The target is a protein containing a calcium/calmodulin-dependent protein kinase II association domain: MKIVLLGVAVWLGTVTGSLAQSDQEAIKQVLRDETEGFFKRDKARWAGAWAHKPYVHFAANLYGGDFMLIKGWNNLEKQFANQFKSSKLTDKVTVQNANYTIHQNGSMAFVTYDQTLLDSHGKTTSKESRVLEKLDGRWKIINVVALTNLKDFGLAQQAK

The starting binder is an antibody Fv: VH: EVQLQQSGVELVRAGSSVKMSCKASGYTNIFSQYNWVKQRPGQGLEWIGYNMYVTGSAAYNEKFKGKTTLTVDKSSSTAYMQLRSLTSEDSAVYFCARLDFDGSVLLRAYWGQGTTLTVSS VL: DIQMTQIPSSLSASLGDRVSISCRASQDISNHLNWYQQKPDGTIKLLIYFASHLSSGVPSRFSGSGSGTDYSLTISNLEQEDIATYFCQQLFSAPYTFGGGTKLEIK

Backbone model:
Amino acid sequence: MKIVLLGVAVWLGTVTGSLAQSDQEAIKQVLRDETEGFFKRDKARWAGAWAHKPYVHFAANLYGGDFMLIKGWNNLEKQFANQFKSSKLTDKVTVQNANYTIHQNGSMAFVTYDQTLLDSHGKTTSKESRVLEKLDGRWKIINVVALTNLKDFGLAQQAK
Amino acid sequence: EVQLQQSGVELVRAGSSVKMSCKASGYTNIFSQYNWVKQRPGQGLEWIGYNMYVTGSAAYNEKFKGKTTLTVDKSSSTAYMQLRSLTSEDSAVYFCARLDFDGSVLLRAYWGQGTTLTVSS
Amino acid sequence: DIQMTQIPSSLSASLGDRVSISCRASQDISNHLNWYQQKPDGTIKLLIYFASHLSSGVPSRFSGSGSGTDYSLTISNLEQEDIATYFCQQLFSAPYTFGGGTKLEIK
């Protein structure tokens, strides 16, 4: 009788203690799901990381010094649709995220981190800024700014 | 597999304009650059410029900036080059070349068959 | 503009030979260099990208090497189908200039 009650109390204590840690790990996992989903051509994993809202925002620099800016989930999904239909890009990409700074305020999180992409051609590094919103108990990305290191491109576009 | 089909031979008078096309078949890559290259008879290759597929924006070799307009139509996967104020110096074969990237990494290049332009004076 | 100097301008060799083509940039291009083959019918294909990476479907007798300003394309065991003009191109800084070309002939 006492042994059964002690076992239940121990279980409740450990479950309660782990919930505060899970927000930071959930946020990091959503950030990995977005990037790994893209490079593995896993549309469901990539799309599941995003809020499907008209106010989402994606910004990145491109090869050659141009910028990509996409507003709204419907536009983002439409622009990226063909990247997920074609699995003929054969190189495997390893994603390494590091040096997280997470500022959470209620249902919003502002995150910066370093990203390294490793493939058969070498590595590419970027500075990542992400905003997430907790919707229906789940963290979702609402803003991405991805700034790839131009030295990793090997193109000196600054004096164009 | 991606293939680039360029428009046919052009015979035009000096002073006019011409618009040639480069239609891509196969899969689409939003990070593609559609480059244009000039080759005069018995000469080397000269880079004209490119369009970014995803943005439609163009970058030009300064030598060609007043001579050419580069555009892309995403709905048909077709890149266009317009040459204006044609002279005999514009008589050449013009190639399109699609550079495919995955993010910042170059993975593939595809070349069209070339479009021959002859400018009669 | 980055000048690309390609040597030799023409090359005469026998079947089975090993030949090398040189491409020198006027500044460091950090391996952002492609090699192209233009067949006598005018068709062009990519052989080598990023100085040393073999493009899909290109025979392994083609190789690229070099760094900084000095690059080379090597063809081992020369075959009849290798009769072509070869071009280098830098993709380090716009305008993305080409070398002058090397016309390869069989003697």

At the site, VH Phe31 rests against target Leu62, Met68 and Gln83, VH Phe101 lies on target Tyr63, and VH Asp102 forms a salt bridge with target Arg41. VL meets the target loops around His121 and Phe153.

All structures and binding outcomes here are computed, not measured. Numbering is sequential along each chain, and the best design so far is called the reference.

## Trial 1: VH 27, 55, 104 and 107

The predicted effect of VH Tyr27 to Leu, Thr55 to Ile, Ser104 to Leu and Leu107 to Val is that binding stays about the same. VH Ile55 gains packing against target Met68, and VH Leu104 trades a hydrogen bond to target Thr124 for contact with Thr148. However, VH Val107 no longer reaches target Leu89, and VL His32 loses target Gly154. Gains and losses may cancel, and the reference stands.

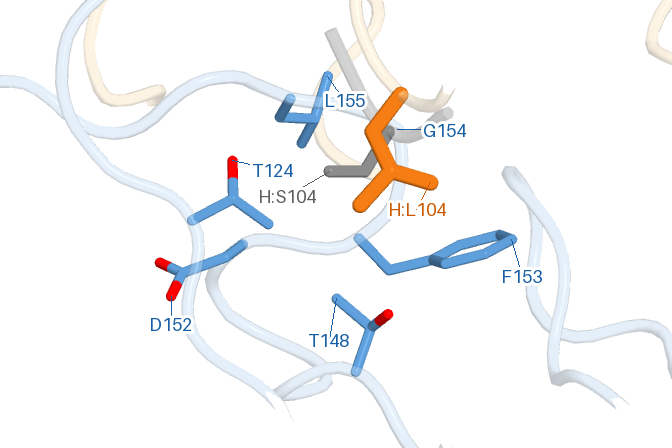
VH Ser104 to Leu, with the old side chain gray, the new one orange, and target residues including Thr124, Thr148 and Phe153 blue. In every panel, a dashed line is a polar contact in that particular model; the discussion ignores those that don't recur across predictions.

## Trial 2: VH 102 and VL 91

If VH Asp102 to Tyr and VL Leu91 to Val go ahead, the reference is predicted to be by far the better binder. Tyrosine cannot keep the salt bridge to target Arg41, and valine shortens a side chain that grazes target Tyr63 and Leu155. The variant has no reliable modelled complex, so either could be responsible.

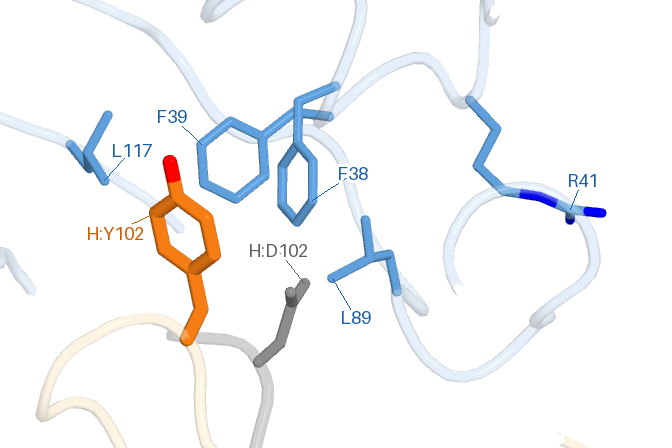
VH Asp102 to Tyr, with target Phe39 and Arg41.

## Trial 3: VL 53 and 92

With VL His53 to Phe and Phe92 to Ile, predicted affinity is roughly maintained. The binder shifts, loosening its contact with target His121 and losing hydrogen bonds to target Thr124, Gly154 and Ala156. The contacts do not explain why this costs so little. The reference is unchanged.

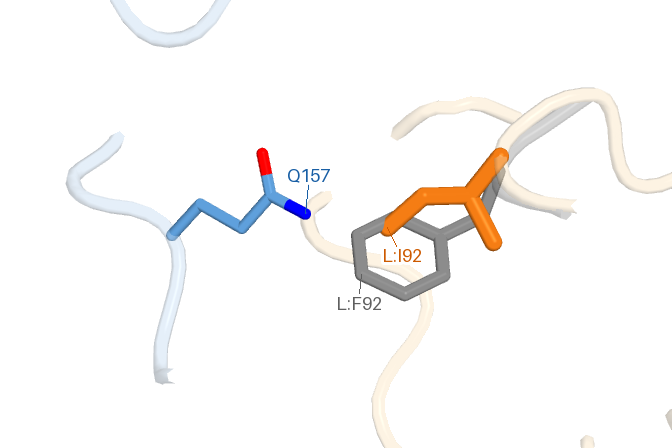
VL Phe92 to Ile near target Gln157, with the old binder laid onto the new pose.

## Trial 4: VH 31, 50 and 101, VL 94

VH Phe31 to Val, Tyr50 to Asn and Phe101 to Ile, with VL Ala94 to Ser, are predicted to give weaker binding. The new contacts are uncertain, but smaller aliphatic side chains may cover target Leu62, Met68 and Tyr63 less well than the phenyl rings do.

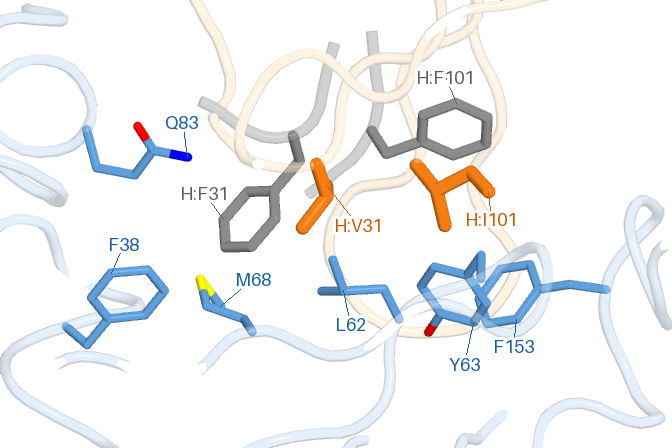
VH Phe31 to Val and Phe101 to Ile, with target Leu62, Tyr63 and Met68.

## Trial 5: VH 31, 101 and 108, VL 91

If VH Phe31 to Lys, Phe101 to Tyr and Arg108 to Leu are made with VL Leu91 to Arg, the reference is expected to remain much the better binder. No dependable pose emerges. Plausibly, charges beside target Leu62, Met68 and Tyr63 are costly to strip of water.

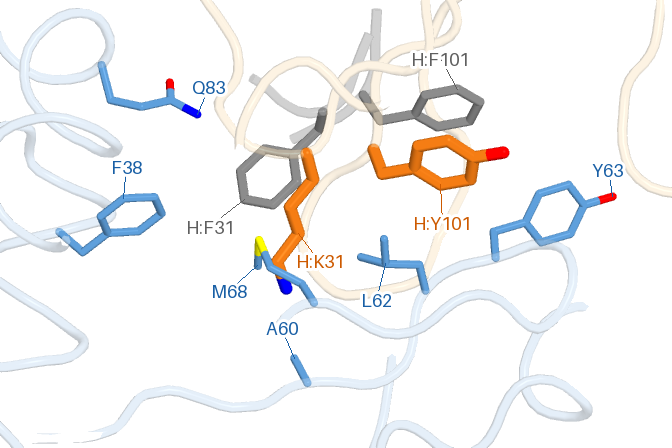
VH Phe31 to Lys and Phe101 to Tyr, with target Leu62, Tyr63 and Met68.

## Trial 6: VH 27 and 31

With VH Tyr27 to Gln and Phe31 to Gln, predicted affinity decreases. In the reference, VH Tyr27 lies against target Ser86 and Leu89, and VH Phe31 covers target Leu62 and Met68. The variant cannot be placed reliably, but flexible, polar glutamine probably suits these nonpolar surfaces poorly.

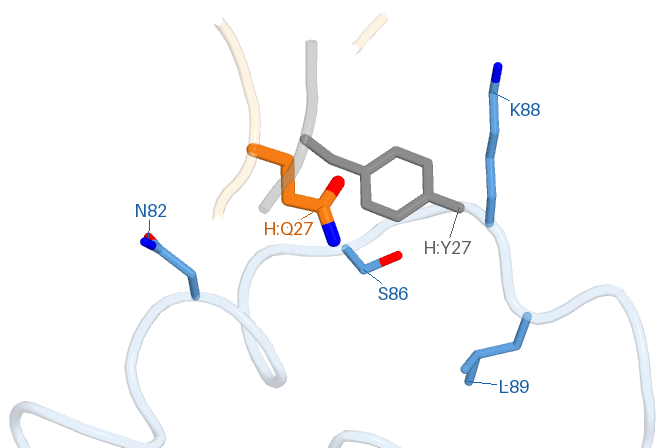
VH Tyr27 to Gln, with target Ser86 and Leu89.

## Trial 7: VH 104 and 106, VL 49 and 93

VH Ser104 to Gly and Leu106 to Ile, with VL Tyr49 to Lys and Ser93 to Leu, are predicted to leave binding much as it is. Hydrogen bonds to target Thr124 and His121 disappear as the pose shifts. In apparent compensation, VL Leu93 meets target Ala156 and Gln158, VH Tyr53 hydrogen-bonds to target Asn82, and VH Arg108 pairs with target Asp91. The substitutions are not kept.

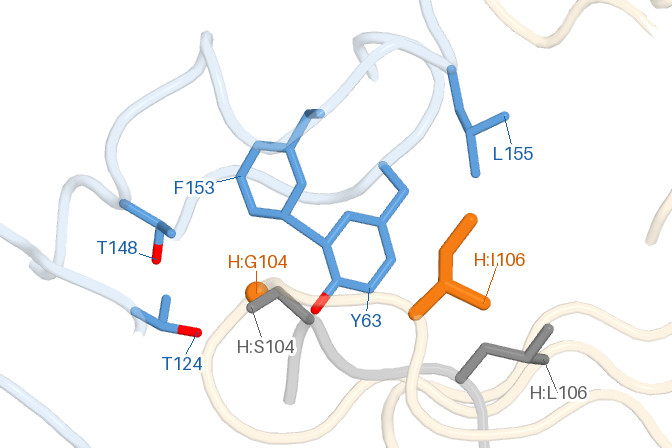
VH Ser104 to Gly and Leu106 to Ile, with target Tyr63, Thr124 and Phe153.

## Trial 8: VH 30 and 55, VL 32 and 91

If VH Ile30 to Asn and Thr55 to Glu go ahead with VL His32 to Thr and Leu91 to Asn, the reference is predicted to bind far better. In the reference, VH Ile30 touches target Phe80, and VL His32 holds target Phe153 and Gly154. Lost packing, or a new negative charge near target Asp66, could be to blame, though the variant's geometry is unresolved.

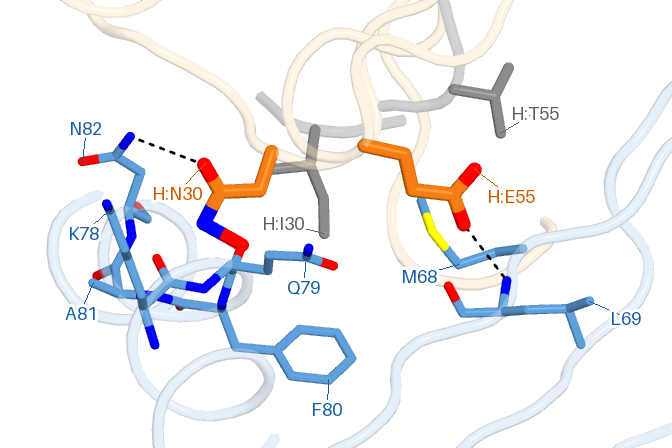
VH Ile30 to Asn and Thr55 to Glu, with target Met68 and Phe80.

## Trial 9: VL 32 and 94

With VL His32 to Ile and Ala94 to Met, computed affinity falls. Isoleucine's side chain cannot reproduce histidine's hydrogen bond to the backbone of target Gly154. VL Ala94 has no stable contact to lose, but without a trustworthy pose, methionine's bulk cannot be ruled out.

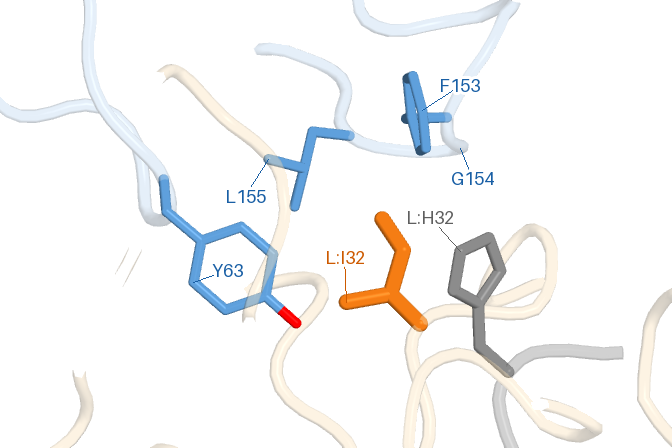
VL His32 to Ile, with target Phe153 and Gly154.

## Trial 10: VH 27 and 104

The expected effect of VH Tyr27 to Gln and Ser104 to Asp is that binding weakens. The ring against target Leu89 is removed, and a charge replaces the hydroxyl that bonds to target Thr124 beside Phe153. Either may matter, as the new arrangement is uncertain.

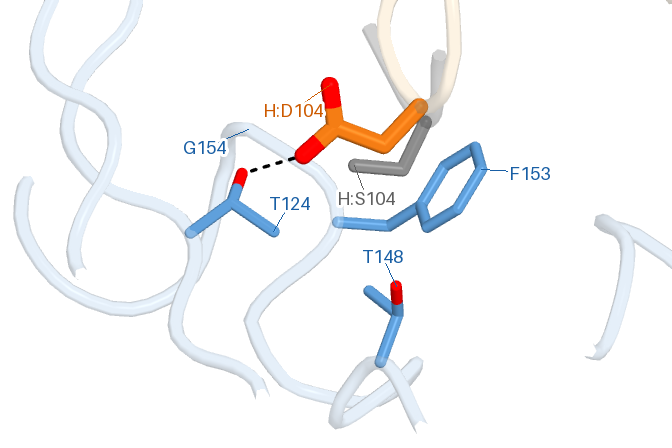
VH Ser104 to Asp, with target Thr124 and Phe153.

## Trial 11: VH 31, 50 and 59, VL 96

If VH Phe31 to Gln, Tyr50 to Val and Ala59 to Tyr are made with VL Tyr96 to Asn, the reference is expected to stay the better binder. Of the replaced residues, only VH Phe31 packs firmly against the target. Its loss is the simplest explanation, although no reliable structure supports this.

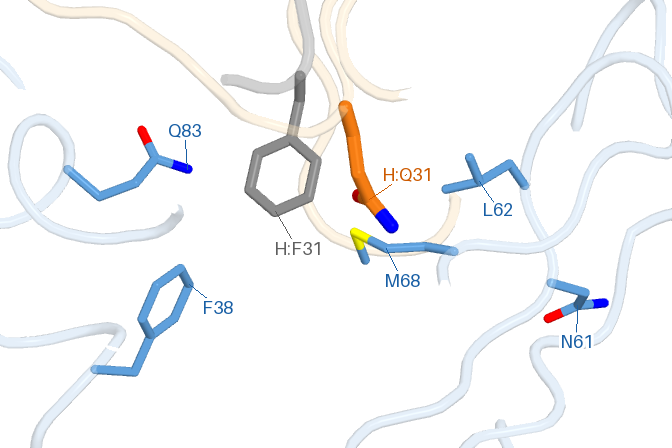
VH Phe31 to Gln, with target Leu62, Met68 and Gln83.

## Trial 12: VH 106 and VL 30

With VH Leu106 to Tyr and VL Ser30 to Tyr, predicted affinity increases. VL Tyr30 reaches target Lys151, which serine does not, and an aromatic face suits lysine's long aliphatic stem. VH 106 has no lasting target contact before or after.

The binder also shifts. VL His32 now meets target Tyr63 and hydrogen-bonds to the backbone of target Leu150, VH Ser104 switches its hydrogen bond from target Thr124 to Asp119, and VH Ser57 releases target Asp66. The gain may owe something to this repositioning. Both substitutions enter the reference.

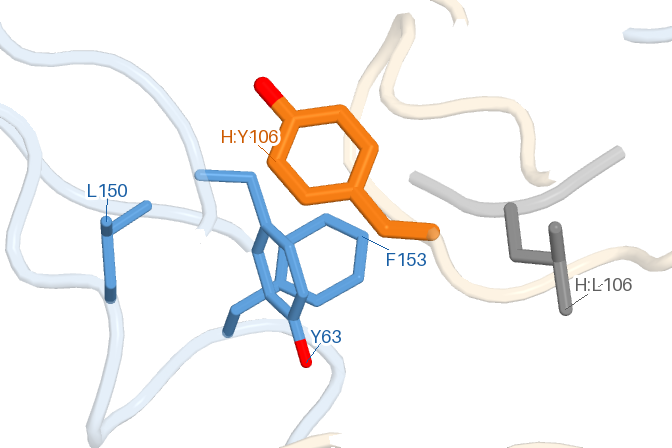
VH Leu106 to Tyr, with target Tyr63, Leu150 and Phe153.

## Trial 13: VL 52 and 94

VL Ser52 to Arg and Ala94 to Arg are predicted to give stronger binding. Neither original residue engages the target steadily. VL Arg94 forms a salt bridge with target Asp66 and a hydrogen bond to the backbone of target Gly64, while VL Arg52 rests on target Ala156. Arginine's reach and charge plausibly supply what serine and methionine at VL 94 cannot, though those trials involve other substitutions and an earlier reference. Both arginines are carried forward.

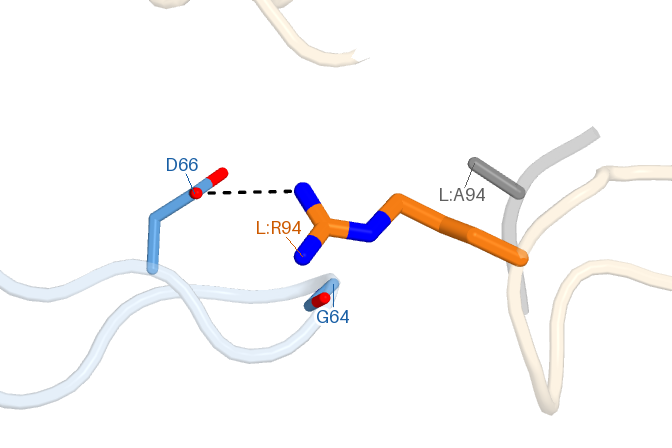
VL Ala94 to Arg, with target Gly64 and Asp66.

## Trial 14: VH 27, 28, 105 and 107

If VH Tyr27 to Phe, Thr28 to Ile, Val105 to Pro and Leu107 to Phe go ahead, the reference is predicted to be outperformed. VH Pro105 keeps contact with target Asp119, Gly122 and Lys123, leaves His121, and adds Leu117 and Thr124. The backbone of VH Gly103 gains a hydrogen bond to target Thr124, suggesting that proline shapes the loop to fit these strands.

VH Ile28 touches target Asn82, as threonine does. VH Phe27 gives up the reference's hydrogen bond to target Gln83 and packing against Ser86, and VH 107 remains without a stable partner. No substitution can be credited alone, and all four are kept.

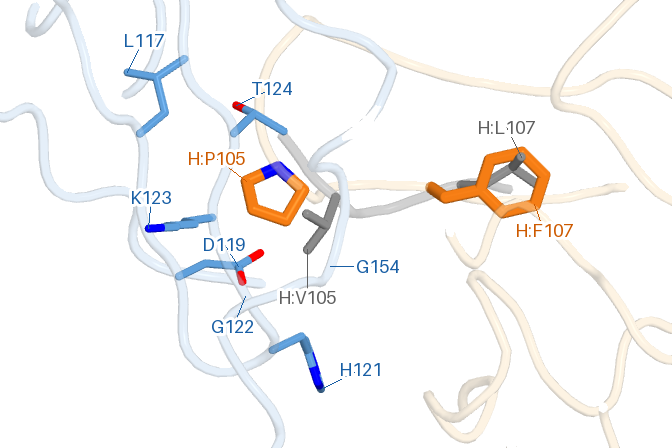
VH Val105 to Pro and Leu107 to Phe, with target Leu117, Asp119 and Thr124.

## What the target favors

The best design comes from trial 14. Its interface is modelled with confidence, and it is predicted to bind far better than the start: VH: EVQLQQSGVELVRAGSSVKMSCKASGFINIFSQYNWVKQRPGQGLEWIGYNMYVTGSAAYNEKFKGKTTLTVDKSSSTAYMQLRSLTSEDSAVYFCARLDFDGSPYFRAYWGQGTTLTVSS VL: DIQMTQIPSSLSASLGDRVSISCRASQDIYNHLNWYQQKPDGTIKLLIYFARHLSSGVPSRFSGSGSGTDYSLTISNLEQEDIATYFCQQLFSRPYTFGGGTKLEIK

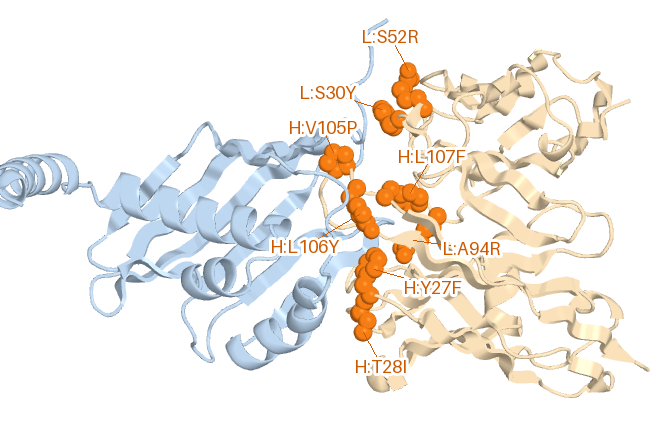
The final complex, with the target pale blue, the binder pale orange, and side chains that differ from the start as orange spheres.

The predictions favor a nonpolar core. VH Phe31 covers target Phe38, Leu62, Met68 and Phe80, with VH Ile30 alongside, while VH Phe101 and VL His32, Phe50 and Leu91 surround target Tyr63. Around this core they favor complementary charges: aspartate at VH 102 for target Arg41, and arginine at VL 94 for target Asp66. An aromatic ring at VL 30 against target Lys151 and proline at VH 105 against the target strands also accompany gains.

Because substitutions always come in groups, what to avoid is an inference. Every variant replacing VH Phe31 or VL His32 loses predicted affinity, and all the large losses include replacement of VL Leu91, despite its faint starting contacts. VH 27 tolerates leucine or phenylalanine and VH 104 tolerates glycine or leucine, whereas glutamine at the former and aspartate at the latter appear only in losing variants. The predictions therefore favor keeping the core intact, avoiding smaller or more polar residues within it, and adding contacts at its edge.